The starting design was an 87-residue helical minibinder that laid its first two helices, and the loop between them, against a hydrogenase maturation protease from Planctomycetota. All structures and binding effects described here were computed, and none was measured in a laboratory.

Starting binder: MSRRERRLKREVDEEIEELKENYEALVDALKERPFPKSVITALKQQFKREMKPYQVKYEHDEEFLEALEELLKKITKKFEEIIKERQ

Target: MKLAALVIGLGNTLRGDDALGPIAAERVRQVVDPQAVRVINRCEPTPDLALELSKTGRAVFLDASIEGPADRVLVRRLQETHAAEALGHQLSLGTLLSLTRRLYDDVPEAFAITFPGRTFELSDRCLTPEAESAVATMVAKTLRVIESKQVIADA

Predicted starting complex, target first:
Amino acid sequence: MKLAALVIGLGNTLRGDDALGPIAAERVRQVVDPQAVRVINRCEPTPDLALELSKTGRAVFLDASIEGPADRVLVRRLQETHAAEALGHQLSLGTLLSLTRRLYDDVPEAFAITFPGRTFELSDRCLTPEAESAVATMVAKTLRVIESKQVIADA
Amino acid sequence: MSRRERRLKREVDEEIEELKENYEALVDALKERPFPKSVITALKQQFKREMKPYQVKYEHDEEFLEALEELLKKITKKFEEIIKERQ
Repeated sequence: MKLAALVIGLGNTLRGDDALGPIAAERVRQVVDPQAVRVINRCEPTPDLALELSKTGRAVFLDASIEGPADRVLVRRLQETHAAEALGHQLSLGTLLSLTRRLYDDVPEAFAITFPGRTFELSDRCLTPEAESAVATMVAKTLRVIESKQVIADA
Repeated sequence: MSRRERRLKREVDEEIEELKENYEALVDALKERPFPKSVITALKQQFKREMKPYQVKYEHDEEFLEALEELLKKITKKFEEIIKERQ
């Protein structure tokens, strides 16, 4: 009944390196047991994801970042946040987790796996070479997070 | 209709059904929990903003757009009912 893991690719596939999350998520989908691991793509975090998050013990968000070490895929453990003002703007992942607990009484252990994007232009549909080379690492780290009992995060 | 086309149509149909289920669950849960009126109002406004990307993504799919508009009306009405009750 409860999924072992939920993997969420975040980003717009029409905006250059913003496609990194969905591309990595789709590659995860190709190698996991779909009865144990569900993969969802979204342009941004949305409140409807709270129900999906409540149904799993572990969640991984795959995304491009604006900043960060140029040559490293980072794994960040996510924490709940209660910032009410965040609901009036773009929903942060921490606020989404808090919403999940407050609505459904259950929240996963959650992680973000990111790599810095170089371009986010609307007409650019190809990943930069740097982002393309990071996809395999993002997939490998995702698989470790969903399969490991103890996760070692960068932040 | 090719195998690829049938699969893509099924995926689009599943996407609208998932949105319906997830947002209906969200508003049902909001009714039963002590969220402040301001939070419920913010979630309503965020829901409306988040439907716009789907309108763009599927701008040439009239069936999807019709279902999305029905979802928008139904869920907005449910948000407004909850807000009214929190007077």

The binder's Leu26, Ala29, Leu30 and Phe35 gathered around the target's Leu103, while its Arg33 reached the target's Asp105. Earlier in the first helix, Asn22 hydrogen-bonded to the target's Asp48 and Glu52. The second helix rested against the target's Pro47, Leu87 and Leu99.

The first candidate, Leu26Ala/Arg33Lys/Glu70Lys, was predicted to bind far less tightly than the start, the initial incumbent. It could not be placed reliably on the target. Leu26 had touched the target's Leu103 and Tyr104, and Arg33 had bonded around its Asp105, whereas Glu70, on the third helix, had no steady contact. Lost hydrophobic bulk at position 26 was a plausible cause, but the changes came together.

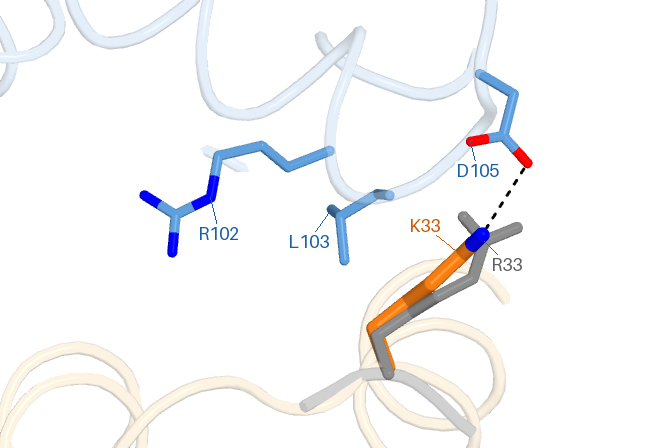
Arg33Lys beside the target's Arg102, Leu103 and Asp105, with the old side chain gray, the new one orange and target residues blue. Only one of the repeated predictions is pictured each time, with dashes for its possible hydrogen bonds; the text follows the consensus of the predictions, so the two can differ.

Arg33Lys by itself was affinity-neutral in the model, so the incumbent stayed. Lysine kept the salt bridge to the target's Asp105 but gave up arginine's hydrogen bonds to the backbone of Arg102 and Leu103. Those bonds appeared dispensable, which shifted suspicion for the previous result toward the other changes.

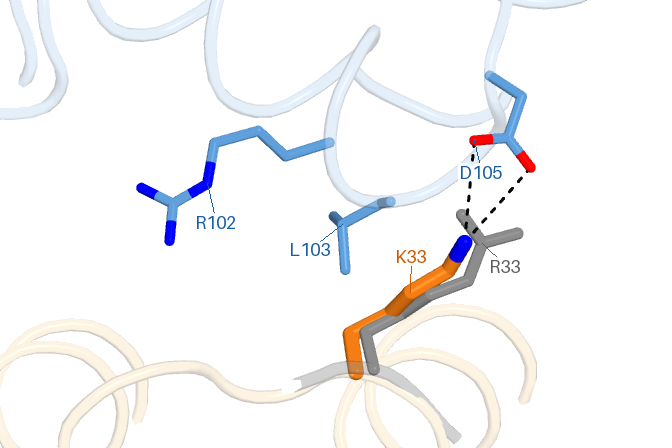
Arg33Lys with the target's Arg102, Leu103 and Asp105.

Leu30Phe left predicted affinity lower. Leucine had leaned on the target's Leu103, and the larger ring reached Leu99 as well. However, the binder's Leu26 lost touch with Leu103, and its Glu18 came near the target's like-charged Glu52. The extra bulk may have disturbed an already snug fit.

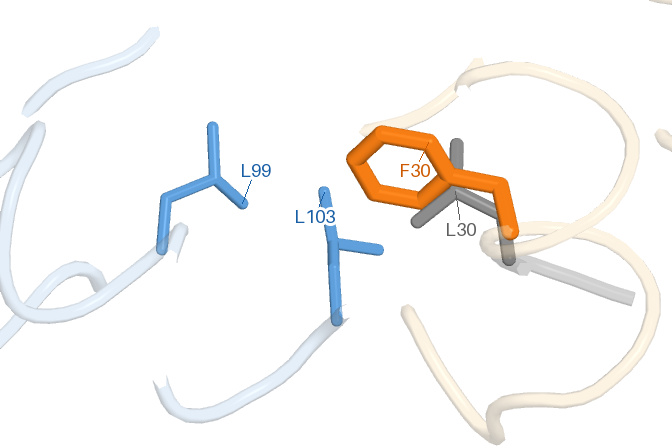
Leu30Phe with the target's Leu99 and Leu103.

Leu30Ala was expected to bind far more weakly than the incumbent, and no dependable arrangement of the complex emerged. A methyl group probably could not cover the target's Leu103 as leucine had. Together with the phenylalanine result, this suggested a position sensitive to size in both directions.

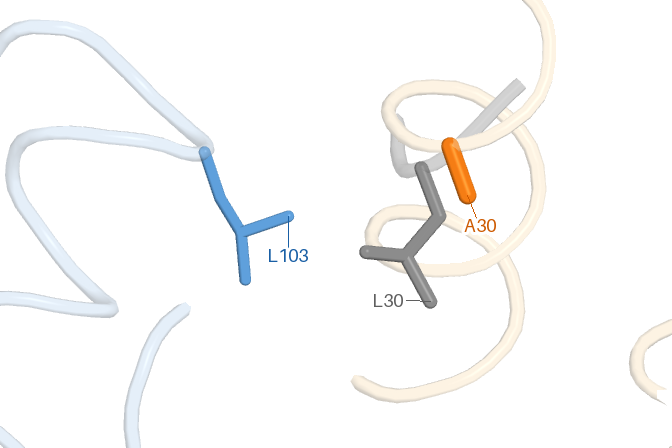
Leu30Ala laid onto the earlier design's pose, beside the target's Leu103.

Glu18Arg was computed to enhance affinity and became the incumbent. This first-helix glutamate had formed a salt bridge with the target's Arg38, while the new arginine sat close to both Arg38 and Arg42. Trading attraction for apparent repulsion would normally hurt, and the contacts did not explain the gain.

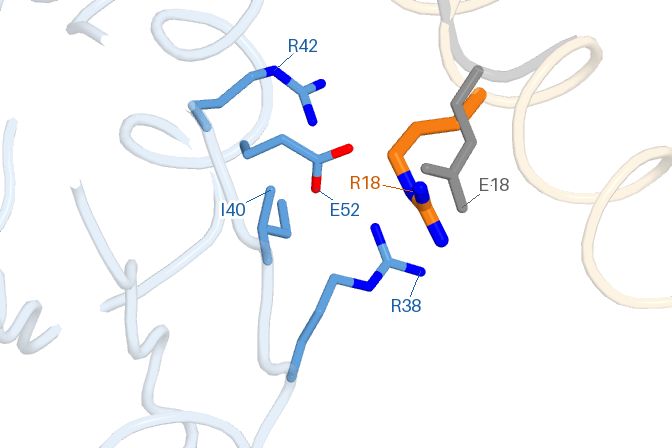
Glu18Arg with the target's Arg38, Ile40, Arg42 and Glu52.

Leu30Asp left predicted affinity far lower, with no trustworthy placement of the binder. Aspartate is short and charged, and pressing it against the target's Leu103 would strip away its water without offering a partner. That fitted the idea that position 30 needed a hydrophobic side chain of about leucine's size.

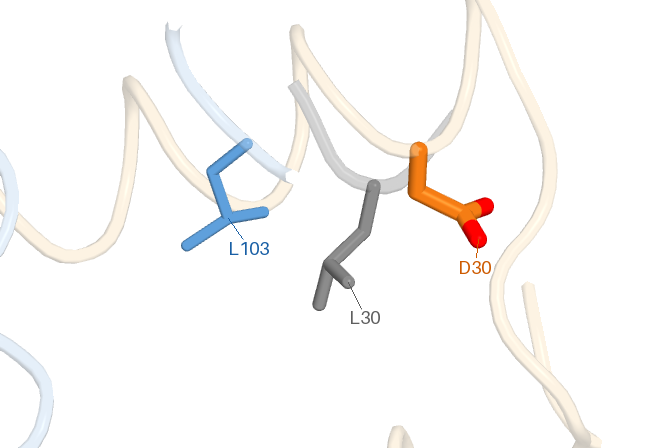
Leu30Asp laid onto the earlier design's pose, beside the target's Leu103.

Pro36His was predicted to bind about as tightly as the incumbent and was not kept. The loop proline had only grazed the target's Arg102, and histidine found no lasting partner. The binder's Asn22 also lost its packing against the target's Glu52. Position 36 seemed to contribute little directly.

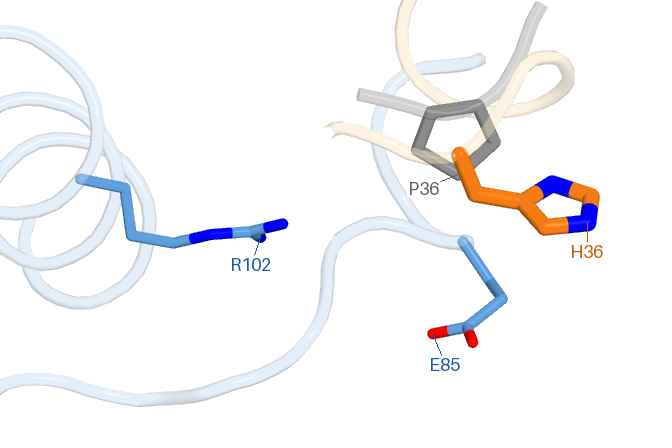
Pro36His with the target's Glu85 and Arg102.

Val39Lys sharply reduced computed affinity and left the binder's position uncertain. In the incumbent, this second-helix valine only brushed the target's Leu87, so losing that contact hardly accounted for the drop. One possibility was that a positive charge was unwelcome in a region that included the target's Arg102.

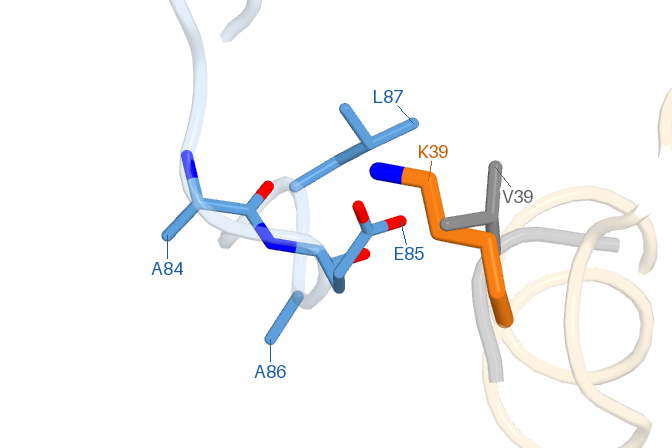
Val39Lys laid onto the earlier design's pose, with the target's Ala84, Glu85, Ala86 and Leu87.

Asn22Met/Leu26Phe/Glu50Phe left modelled affinity far lower and gave no convincing complex. Methionine could not reproduce Asn22's hydrogen bonds to the target's Asp48 and Glu52. Phenylalanine added bulk where Leu26 had fitted against the target's Pro47 and Leu103, and another ring replaced Glu50 beside its Thr46 and Asp48. Lost polar bonds or crowding could have been responsible, but no change was isolated.

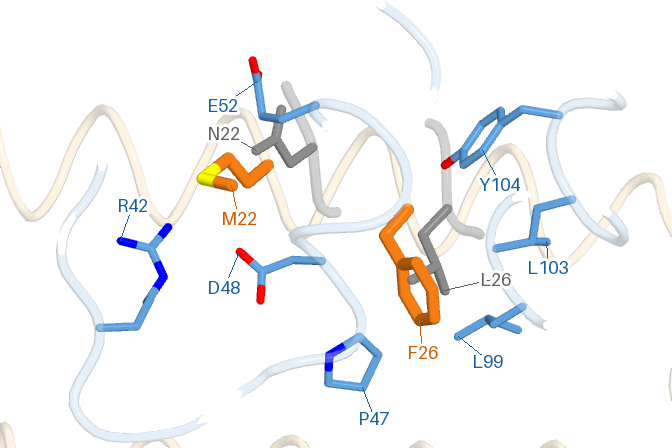
Leu26Phe and Asn22Met with the target's Arg42, Pro47, Asp48, Glu52, Leu99, Leu103 and Tyr104.

Tyr23Lys/Glu50His/Tyr54Asp was predicted to bind far less tightly, again without a reliable placement. Tyr23 had lain against the target's Asp48, Glu50 against its Thr46, and Tyr54 just within reach of its Arg42. Removing the acid near Asp48 might look helpful, but any benefit was hidden in a combination that also removed two aromatic rings.

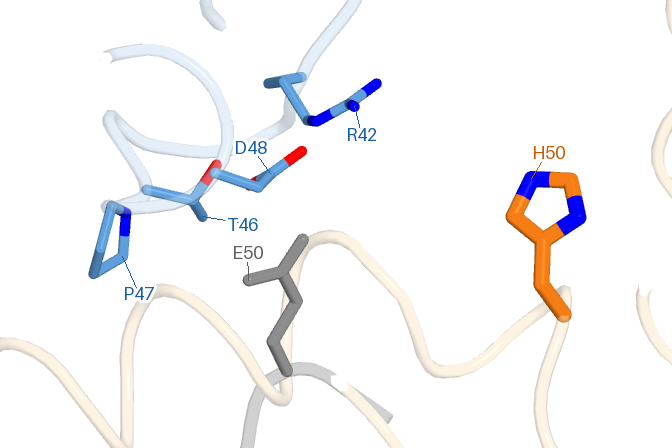
Glu50His laid onto the earlier design's pose, with the target's Arg42, Thr46, Pro47 and Asp48.

Pro53Gln enhanced predicted affinity and joined Arg18 in the new incumbent. Proline had made no steady contact from its place in the second helix, whereas glutamine hydrogen-bonded to the target's Glu44. An amide is a natural donor for a carboxylate, and removing a proline may also have steadied the helix.

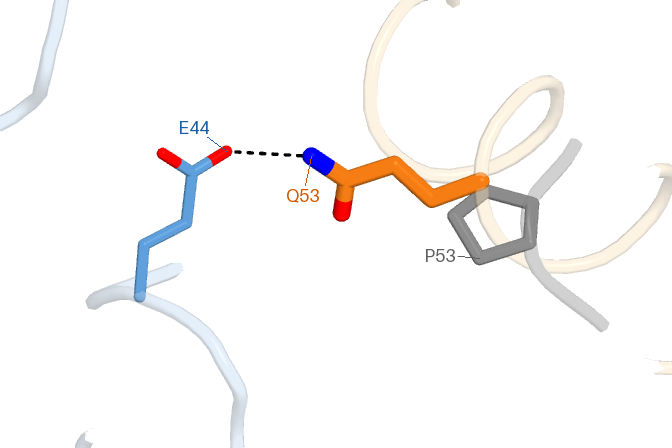
Pro53Gln with the target's Glu44.

Leu19Ile left computed affinity about where it was, and leucine stayed. The old side chain had skimmed the target's Asp48, and the new one skimmed Arg42 too. With such light contact, rearranging a hydrophobic branch apparently mattered little.

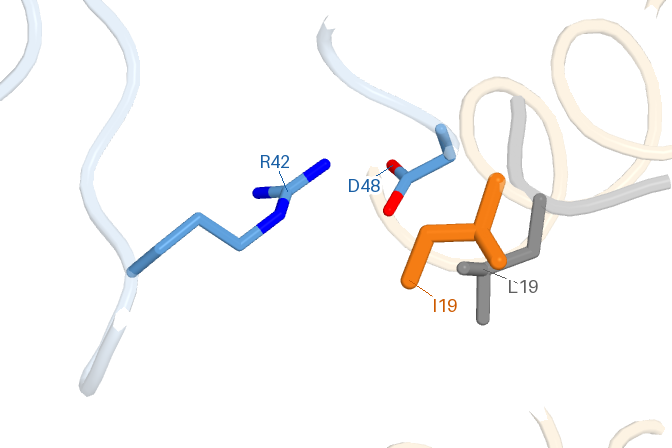
Leu19Ile with the target's Arg42 and Asp48.

Ala25Ile/Arg33Lys/Val39Glu was expected to bind more tightly than the incumbent, and all three changes were carried forward. Ile25 kept alanine's contact with the target's Leu51 and extended to Tyr104, although the binder's Ala29 lost touch with Leu103. Lys33 again held the target's Asp105 without arginine's backbone bonds. Glu39 settled against the target's Leu87 and formed a salt bridge with Arg102, consistent with the charge explanation for Val39Lys. Since Arg33Lys had earlier been neutral, the gain more likely came from the other two, in unknown shares.

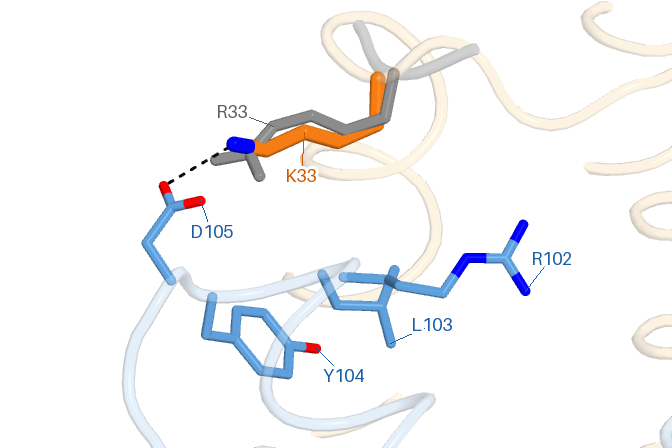
Arg33Lys with the target's Arg102, Leu103, Tyr104 and Asp105.

Lys33Glu/Phe35Ser/Pro36Tyr greatly reduced modelled affinity. The salt bridge to the target's Asp105 disappeared, as did Phe35's contacts with its Leu99, Arg102 and Leu103, and none of the new loop residues found a steady partner. The binder shifted, its Ala29 leaving the target's Tyr104 and its Leu43 leaving Leu87 and Leu99. The loop seemed to anchor both helices, though the contributions of charge and ring could not be separated.

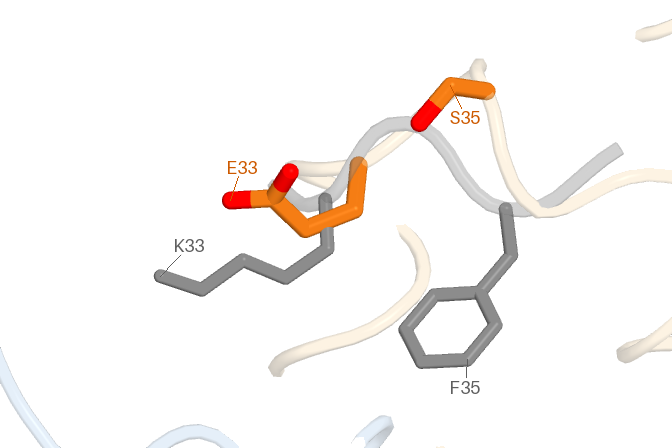
Phe35Ser and Lys33Glu, with the old binder laid onto the new pose and no target residue close enough to be drawn.

Asn22Lys left predicted affinity roughly unchanged and was not adopted. Lysine exchanged asparagine's hydrogen bonds for salt bridges to the target's Asp48 and Glu52 while staying against Leu51. It also approached the target's positive Arg42, from which the binder's Arg18 moved away. The gains and losses may simply have cancelled.

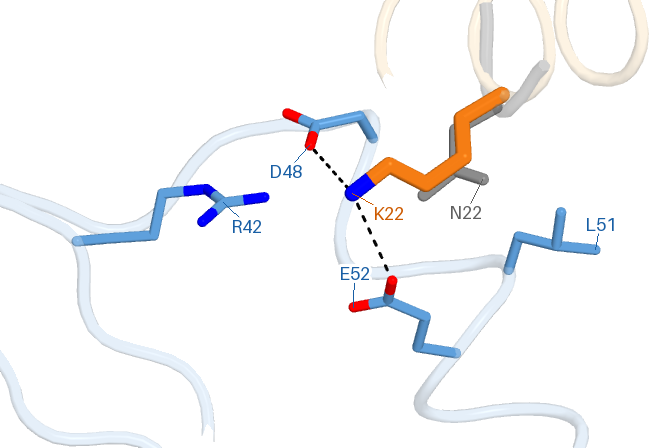
Asn22Lys with the target's Arg42, Asp48, Leu51 and Glu52.

The best design overall was therefore Glu18Arg/Ala25Ile/Arg33Lys/Val39Glu/Pro53Gln, predicted to bind far better than the start and with a confidently modelled interface.

Final binder: MSRRERRLKREVDEEIERLKENYEILVDALKEKPFPKSEITALKQQFKREMKQYQVKYEHDEEFLEALEELLKKITKKFEEIIKERQ

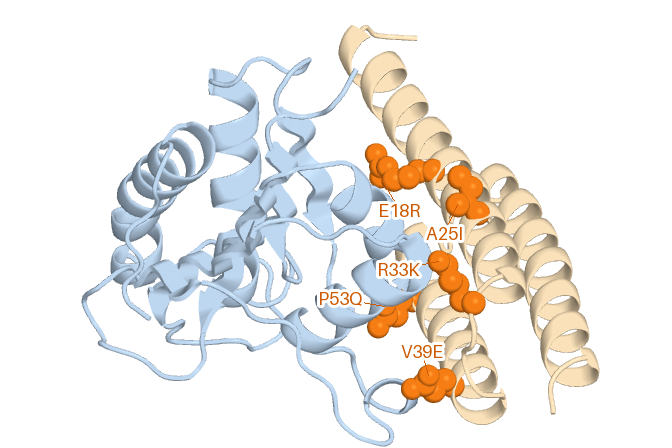
The whole final complex, with the target pale blue, the binder pale orange and side chains that differ from the start as orange spheres.

The predictions favored a closely fitted hydrophobic core over the target's Pro47, Leu99 and Leu103, supplied by the binder's Leu26, Leu30, Phe35 and Leu43. The evidence was clearest at position 30, where leucine beat larger, smaller and charged replacements. Ile25 extended this surface to the target's Leu51 and Tyr104, though it was only tested in combination.

Around the core, the predictions favored complementary polar groups on the binder: arginine or lysine at 33 for the target's Asp105, glutamate at 39 for its Arg102, asparagine or lysine at 22 for its Asp48 and Glu52, and glutamine at 53 for its Glu44. Arginine was preferred at 18 for reasons that remained unclear, while positions 19 and 36 tolerated the single changes tried. They argued against lysine at 39, against stripping the loop of its positive charge and aromatic ring together, and against the combinations that replaced Leu26 or Glu50.